# Shaping a minibinder against a bacterial monooxygenase

The starting design is a 70-residue minibinder that lays two helices across a helical patch and neighboring loops of its target, an antibiotic biosynthesis monooxygenase from a Deltaproteobacteria bacterium. All structures and outcomes here are computed predictions, and real binding may differ.

Target sequence: MANEKAVLFIGANRPIVGREAEAMALWSETGAWLESQQKAGWFARWDGFWLTPHGGDMNSAFTCYGDRAKLDEWRRTDAFEAWVFRASTCLSDLGVIPGVSYAAASETMARRASAVGANR

Starting binder sequence: MRRRRYRLRFRFRKGDSRVDVDVAFSDRERARRIRERAREVIREARRGSPSAARSAVRYLRYLKDIGDDR

Predicted structure:
């Protein structure tokens, strides 16, 4: 049973002006890279998306689901830093942000609601 | 024998973007690579748009998060 409670959110705004070709190349390679990182055991599942143009700045993101400690360790690896470096040269406002999955957060809220009800 | 730390300091300011990062790593070659990468990101940011400056701030803050400092 794979632990998917923690999230690492990797999001970015539009490419840096003048670096669109580099950003496209990075995007075309990132799927395979994330597959290799999942296969190496850093996280259990990932997904990614591009946002339809909407007048705002947000453009794309990847979400990686796994164990908090493993994701934190992954974020410190040389392979991860190399990817972040490359992304930082061609994507604006890159965020690498730890979080919790909806399921894990919902489970915590459900436990809290039950505890309050039981105390009545 | 004793754990060696290789300290890096990066200061960047452009318009409303600014950051000052002091971080250390225990591996000499990793610290060298990170220094070179950070210098490249800063160099690009100084030549580029406000969006490049924001990316540099984000990258330098990420380096602070992954450092070996205690």
């Amino acid at each position: 049973m794979a632990n998917e409670k923690a999230v690492l959110f990797i999001g970015a705004n539009r490419p840096i002006v003048g670096r669109e070709a580099e950003a496209m190349a990075l995007w075309s390679e990132t799927g395979a890279w994330l597959e290799s990182q999942q296969k190496a055991g850093w996280f259990a599942r990932w997904d990614g998306f591009w946002l339809t143009p909407h007048g705002g700045d947000m453009n794309s993101a990847f979400t990686c689901y796994g164990d908090r400690a493993k994701l934190d360790e992954w974020r410190r690896t040389d392979a991860f830093e190399a990817w972040v470096f490359r992304a930082s040269t061609c994507l604006s406002d890159l965020g690498v942000i730890p979080g919790v999955s909806y399921a894990a957060a919902s489970e915590t809220m459900a436990r809290r609601a039950s505890a309050v009800g039981a105390n009545r | 024998m004793r754990r060696r730390r290789y300290r890096l300091r990066f200061r960047f300011r452009k318009g409303d973007s600014r950051v000052d990062v002091d971080v250390a790593f225990s591996d000499r070659e990793r610290a060298r690579r990170i220094r070179e990468r950070a210098r490249e990101v800063i160099r690009e940011a100084r030549r580029g748009s406000p969006s490049a400056a924001r990316s540099a701030v984000r990258y330098l803050r990420y380096l602070k998060d992954i450092g070996d400092d205690r």

On the binder's first helix, Arg37, Glu40 and Val41 gather around target Phe85, while Arg30 and Arg33 pair with target Asp78. On the second, Tyr59 and Tyr62 cover target Val84, Ser55 hydrogen-bonds to the backbone of a target loop, and Arg54 and Arg58 meet that loop's Asp93.

Each candidate makes one or more swaps in the parent, the best design so far. Throughout, residues numbered from 30 to 67 are the binder's, and the others named are the target's.

## The two helices over the Glu81 to Phe85 patch

The first candidate combines E36A and R37W, and the calculation favors it. Arg37 lies against target Glu81, Ala82 and Phe85, forming a salt bridge with Glu81. Tryptophan keeps those neighbors without the charge, while binder Arg30 switches its salt bridge from Asp78 to Glu81. A broad ring plausibly suits Ala82 and Phe85, but helix-friendly Ala36 may also help, although position 36 makes no lasting target contact. Both swaps carry forward.

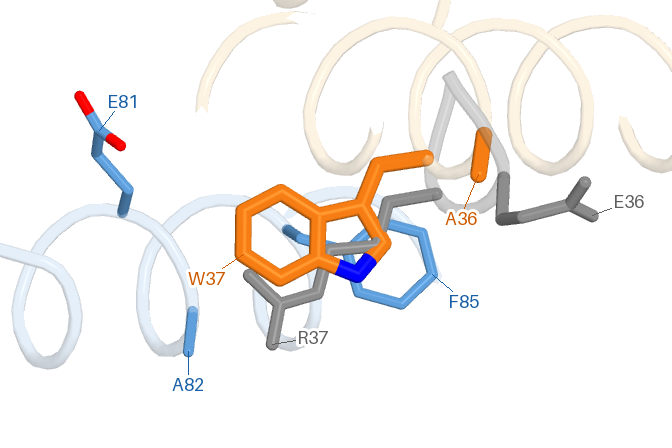
R37W and E36A near target Glu81, Ala82 and Phe85, with old side chains gray, new ones orange and target residues blue. Here and below, any dashes link polar atoms that lie close in one sampled model; the text goes by what most predictions agree on, which may be fewer bonds.

Together, W37R, R58Y, Y62I and G67L are strongly disfavored. The model cannot place this binder reliably, so only the old contacts offer clues. The swaps remove the Trp37 ring from target Phe85, the Arg58 charge from Asp93 and the Tyr62 ring from Val84 and Val96, while loop residue Gly67 only grazes Arg76. The blame cannot be divided among them.

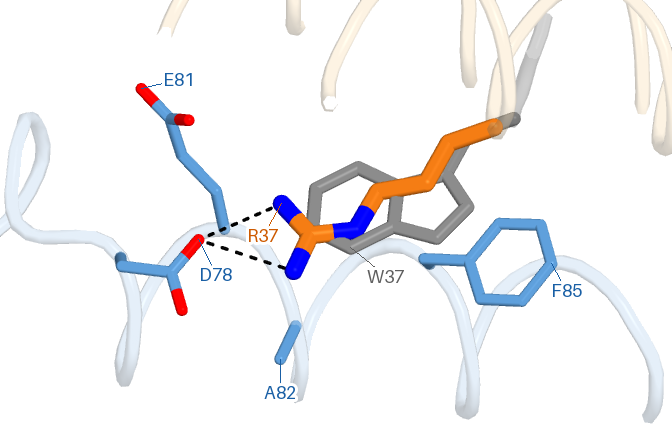
W37R beside target Asp78, Glu81, Ala82 and Phe85.

S55I with Y59F is also heavily disfavored, leaving the binding mode uncertain. In the parent, Ser55 hydrogen-bonds to the backbone of target Ser88 and Leu91, and Tyr59 rests on Val84 and Ser88. Both swaps delete a hydroxyl, and branched isoleucine may be hard to fit so near the target's main chain.

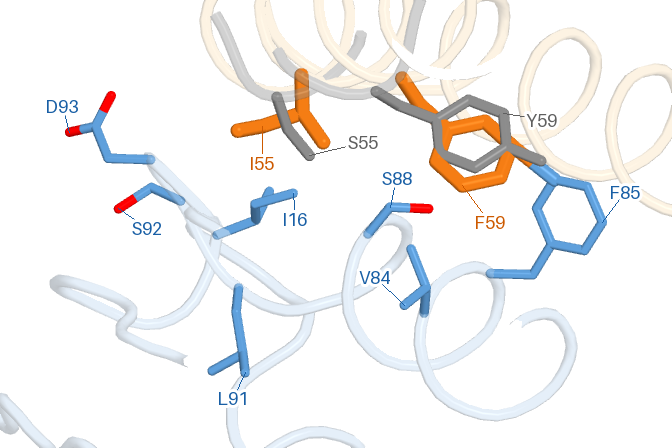
S55I and Y59F among target Ile16, Val84, Phe85, Ser88 and Leu91 to Asp93.

I34H, on the first helix, is disfavored by the calculation. Isoleucine only brushes target Glu81, whereas histidine presses against it and adds a hydrogen bond. Elsewhere, binder Ser55 trades its backbone partner Ser88 for Asp93, and Tyr62 reaches target Arg75 and Phe80. These contacts do not readily explain the setback.

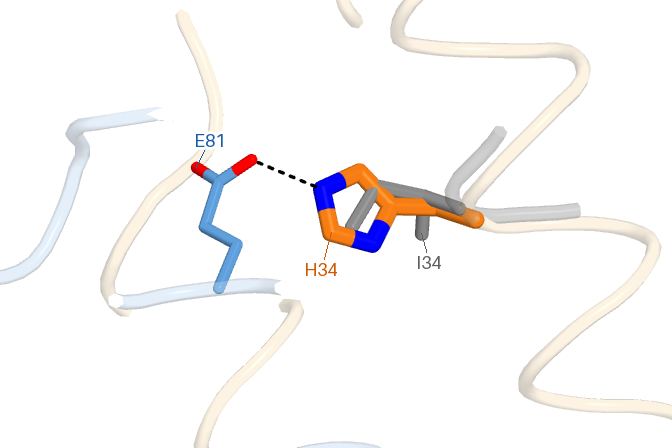
I34H next to target Glu81.

The next candidate carries R32E, I34H, E44L and Y62W, and is favored. Leu44 exchanges a salt bridge to target Arg19 for contact with Thr89. Trp62 keeps tyrosine's hold on Val84 and Val96 and extends to Glu81, where His34 again makes its hydrogen bond. Position 32 stays off the target. Since I34H alone is a setback, the gain probably comes from the other swaps or the combination, perhaps through wider nonpolar coverage. All four enter the parent.

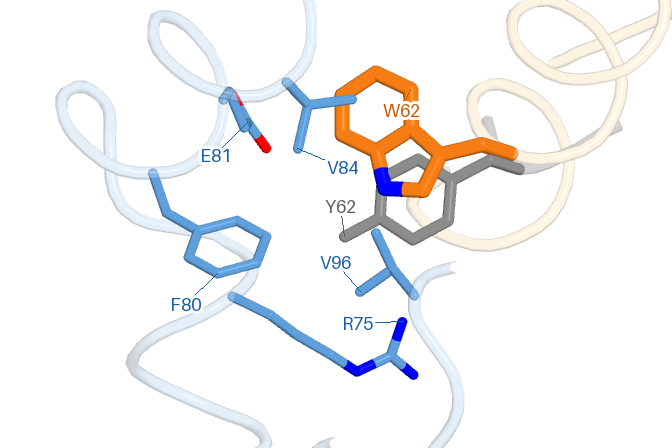
Y62W with target Arg75, Phe80, Glu81, Val84 and Val96.

With H34N, W37L, S49I and W62Y, the design is sharply disfavored, and no dependable complex emerges. His34, Trp37 and Trp62 all touch target Glu81 in the parent, and all become smaller, which may loosen the fit around that helix. Loop residue Ser49 only skims target Ile16 and Val17, but its swap cannot be cleared either.

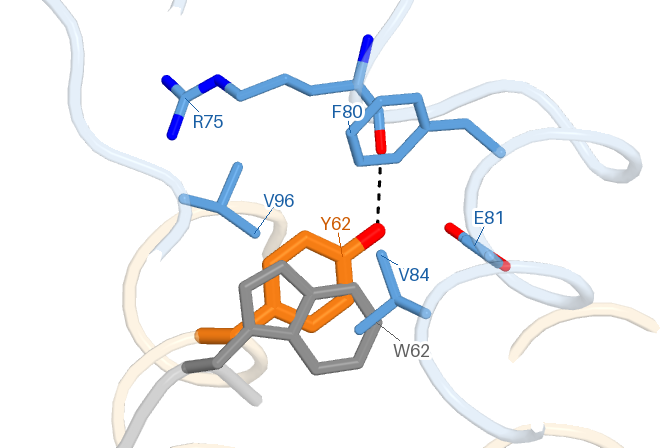
W62Y facing target Arg75, Phe80, Glu81, Val84 and Val96.

R30K, H34R, R58I and Y59W arrive together, and the calculation strongly disfavors them. Lys30 pairs with target Asp78 instead of Glu81, which now draws both Arg34 and Arg33. Ile58 touches Asp93 and Leu94 but cannot keep arginine's salt bridge. Trp59 contacts Glu81 in place of Ser88, and binder Ser55 also loses its bond to Ser88. The new pairings apparently fail to make up for the losses near the target loop.

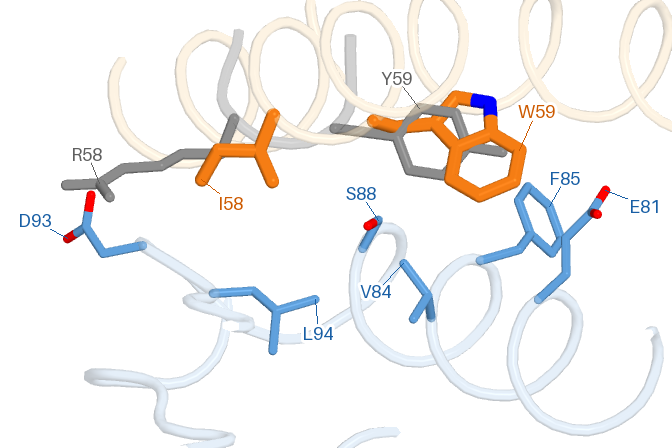
Y59W and R58I against target Glu81, Val84, Phe85, Ser88, Asp93 and Leu94.

## Along the second helix

On its own, S55Y is disfavored by a wide margin. Serine's short hydroxyl reaches the backbone of target Ser88 and Leu91. Tyrosine still bonds to Ser88 and leans on Asp93 and Leu94, but the Leu91 bond disappears. Binder Ala52 also leaves Ile16, and Arg54 loses its salt bridge to Asp93. The ring seems too bulky for this spot, making contacts at its neighbors' expense.

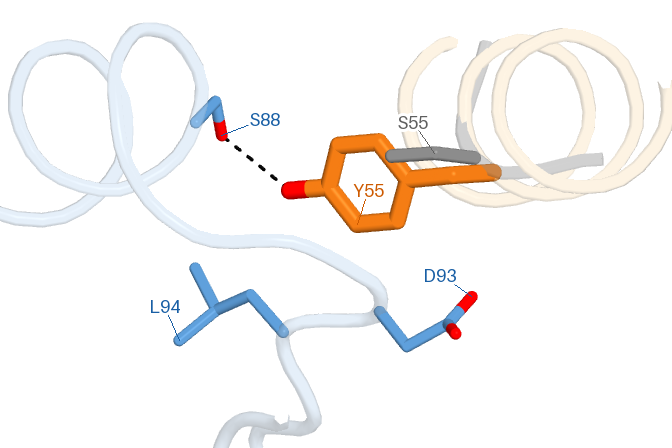
S55Y by target Ser88, Asp93 and Leu94, with the old binder laid onto the new pose.

Pairing S51N with R54Y is neither favored nor disfavored. Where serine makes only glancing contact, Asn51 hydrogen-bonds to the backbone of target Pro15 and Val17 and touches Ser92. Tyr54 gives up arginine's salt bridge to Asp93 and finds no stable partner. Gain and loss may cancel, or both may matter little. The parent stays.

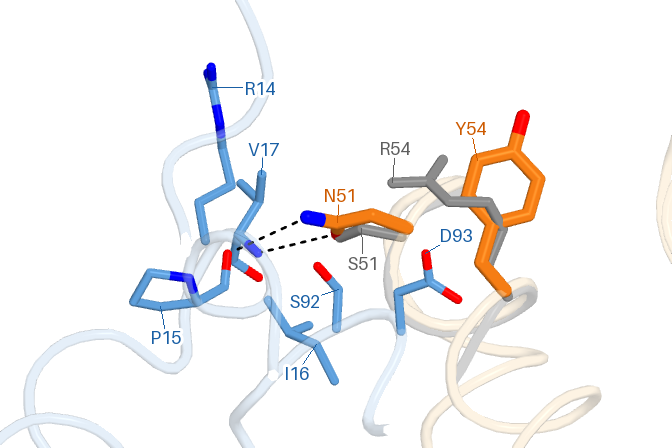
S51N and R54Y near target Arg14 to Val17, Ser92 and Asp93.

The swap I66G, at the end of the helix, is disfavored. Isoleucine's contact with target Glu81 vanishes, as does the salt bridge from neighboring Asp65 to target Arg75. Glycine is flexible as well as small, so it may let this end of the helix fray.

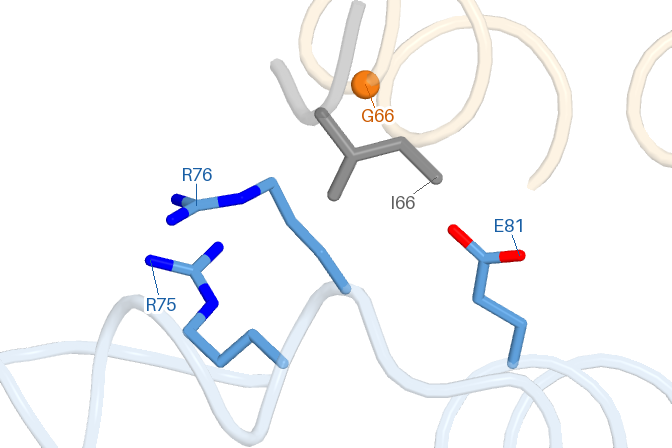
I66G opposite target Arg75, Arg76 and Glu81.

## Around the acidic residues Asp78, Glu81 and Asp93

A candidate with R33Y, S55D, R58Q and D65K is strongly disfavored and has no trustworthy placement. The parent's Arg33, Arg58 and Asp65 form salt bridges to target Asp78, Asp93 and Arg75, respectively, and the swaps neutralize or reverse each of those binder charges. Asp55 also puts a negative charge where serine meets the target backbone. Mismatched charge is a plausible cause, though no swap is isolated.

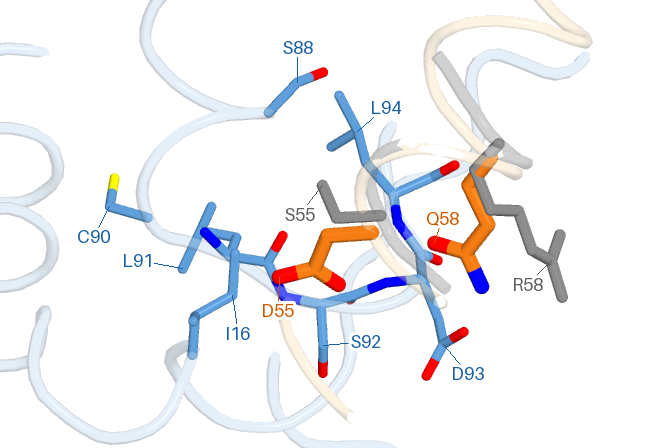
S55D and R58Q laid onto the parent's pose, near target Ile16, Ser88 and Cys90 to Leu94.

For R33I plus R54Q, the result is again heavily disfavored, without a reliable complex. Neither replacement can preserve the arginine's salt bridge, to target Asp78 and Asp93 respectively. Losing Arg54 is tolerated alongside S51N, which casts more suspicion on position 33.

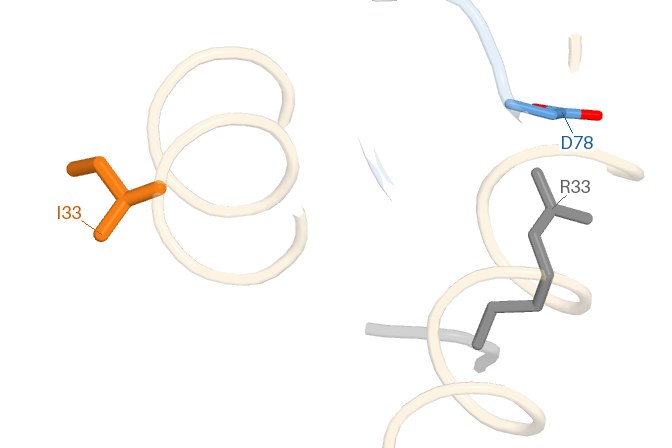
R33I laid onto the parent's pose beside target Asp78.

W62D comes next, and the calculation strongly disfavors it. Tryptophan spans target Glu81, Val84 and Val96, whereas aspartate holds on to nothing. The bond from binder Ser55 to Ser88 and the salt bridge from Asp65 to Arg75 go too. A short, negative side chain is likely a poor match for valines flanked by a glutamate.

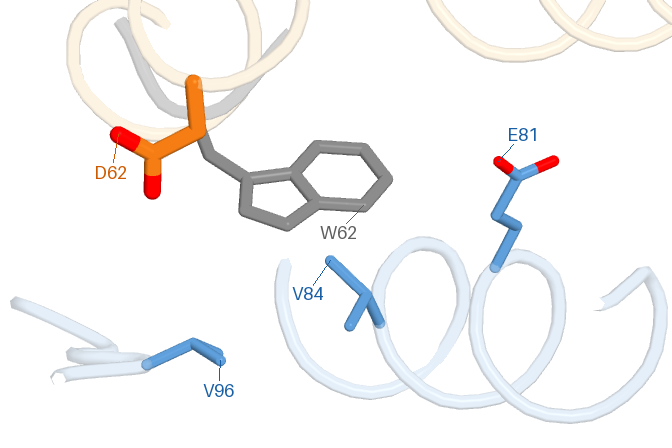
W62D over target Glu81, Val84 and Val96.

The single swap R33N is sharply disfavored. Asparagine, shorter and neutral, loses contact with target Asp78, and binder Asp65 also parts from Arg75. This suggests that the Arg33 salt bridge helps seat more of the binder than its own helix.

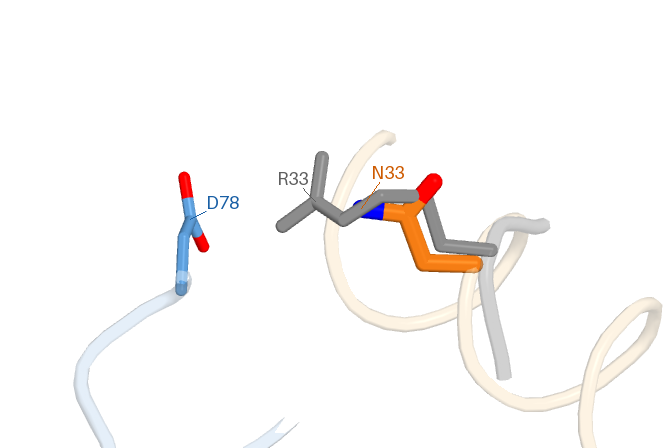
R33N alongside target Asp78.

R33H, at the same position, is likewise far disfavored, this time with no clear binding mode. Histidine lacks arginine's reach and is mostly uncharged at neutral pH. Every replacement tried here fits the inference that target Asp78 calls for a long, positive partner.

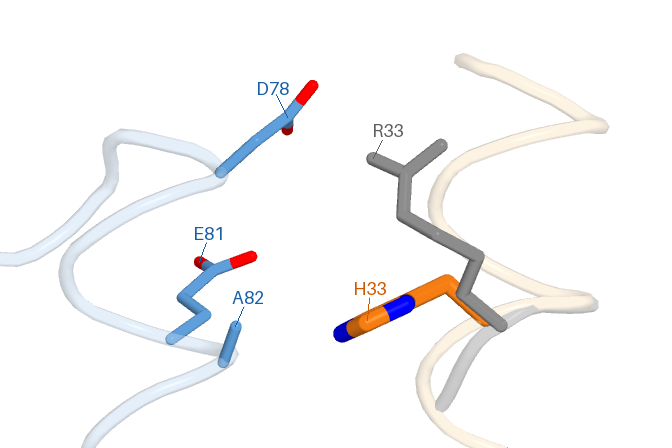
R33H laid onto the parent's pose, with target Asp78, Glu81 and Ala82.

## The surface around Phe85

V41L is favored by the calculation. Valine touches only target Phe85, while leucine keeps that contact and extends to Ser88 and Thr89. One extra carbon appears to fill spare room along the target helix, with no contacts lost elsewhere. Leu41 joins the parent.

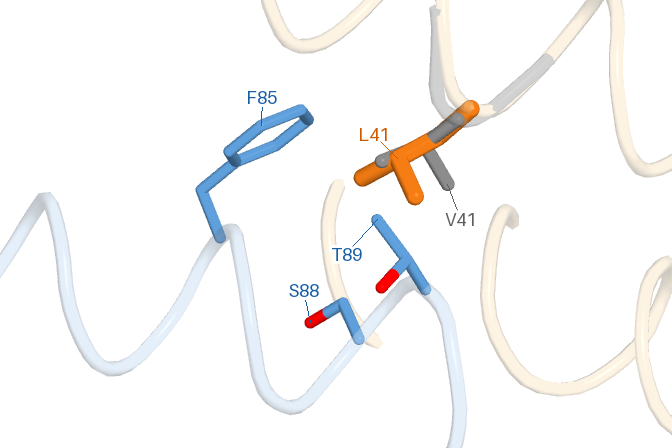
V41L against target Phe85, Ser88 and Thr89.

Combining W37R and Y59N gives a strongly disfavored candidate that the model cannot seat with confidence. In the parent, Trp37 and Tyr59 meet target Phe85 from different helices, with Tyr59 also covering Val84 and Ser88. Replacing both rings with polar side chains probably strips much of the cover from this hydrophobic center.

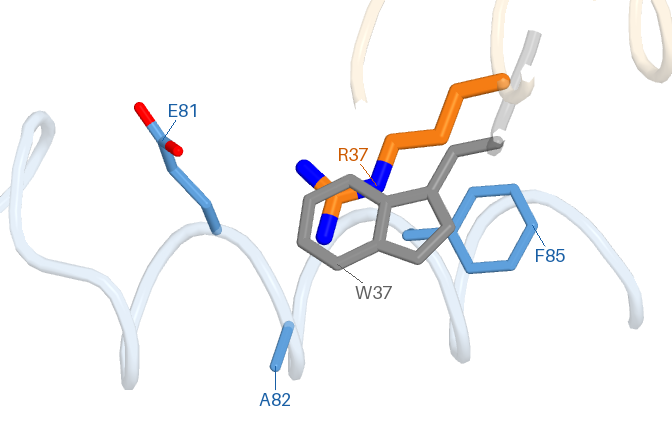
W37R near target Glu81, Ala82 and Phe85.

W37Y with S51V comes out about level with the parent and is not kept. Tyr37 retains target Ala82 and Phe85 but not Glu81. Val51 touches Ile16 and Ser92, without the bond that serine makes to the Val17 backbone in this parent. Among other shifts, binder Ser55 loses its bond to Leu91 while Arg58 gains one to Leu94. Another aromatic ring seems acceptable at position 37, at least in this pairing.

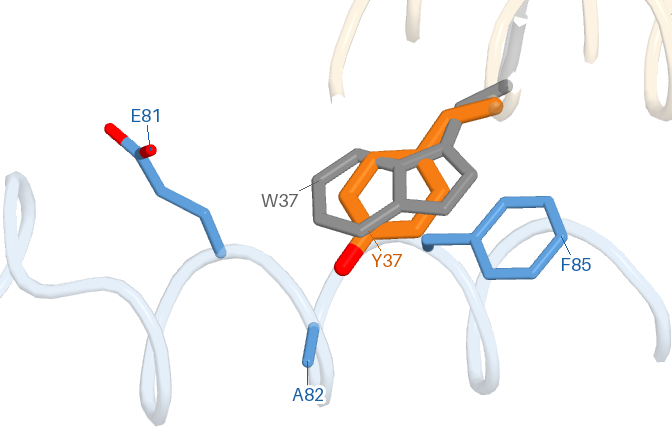
W37Y beside target Glu81, Ala82 and Phe85.

## The whole interface

The best design is the V41L candidate, which carries R32E, I34H, E36A, R37W, V41L, E44L and Y62W. The calculation favors it greatly over the start and predicts its interface with confidence.

Final binder sequence: MRRRRYRLRFRFRKGDSRVDVDVAFSDRERAERHRAWARELIRLARRGSPSAARSAVRYLRWLKDIGDDR

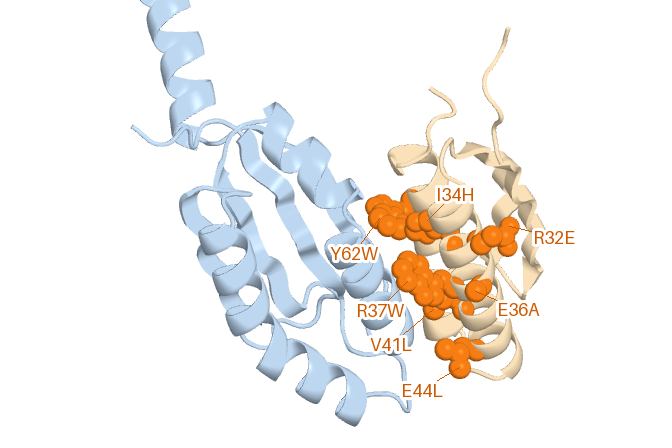
The final complex, with the target pale blue, the binder pale orange and side chains that differ from the start as orange spheres.

The predictions favor a binder that covers the target helix from Glu81 to Thr89 with large, mostly nonpolar side chains: aromatic rings at binder positions 37, 59 and 62, and leucines at 41 and 44. Single swaps support Leu41 over valine, Trp62 over aspartate and Ile66 over glycine. The case for positions 37, 44 and 59 rests on combined swaps, and His34 is favored only in company.

Around that center, the predictions favor specific polar partners, above all a long, positive Arg33 for target Asp78 and a small Ser55 hydroxyl for the backbone of target Ser88 and Leu91. The favored design also keeps Arg58 by target Asp93 and Asp65 by target Arg75, while positions 51 and 54 look more adaptable. The changes to avoid are removing the charge at 33, adding bulk at 55, putting glycine at 66 and trading the central rings for charged or small polar side chains.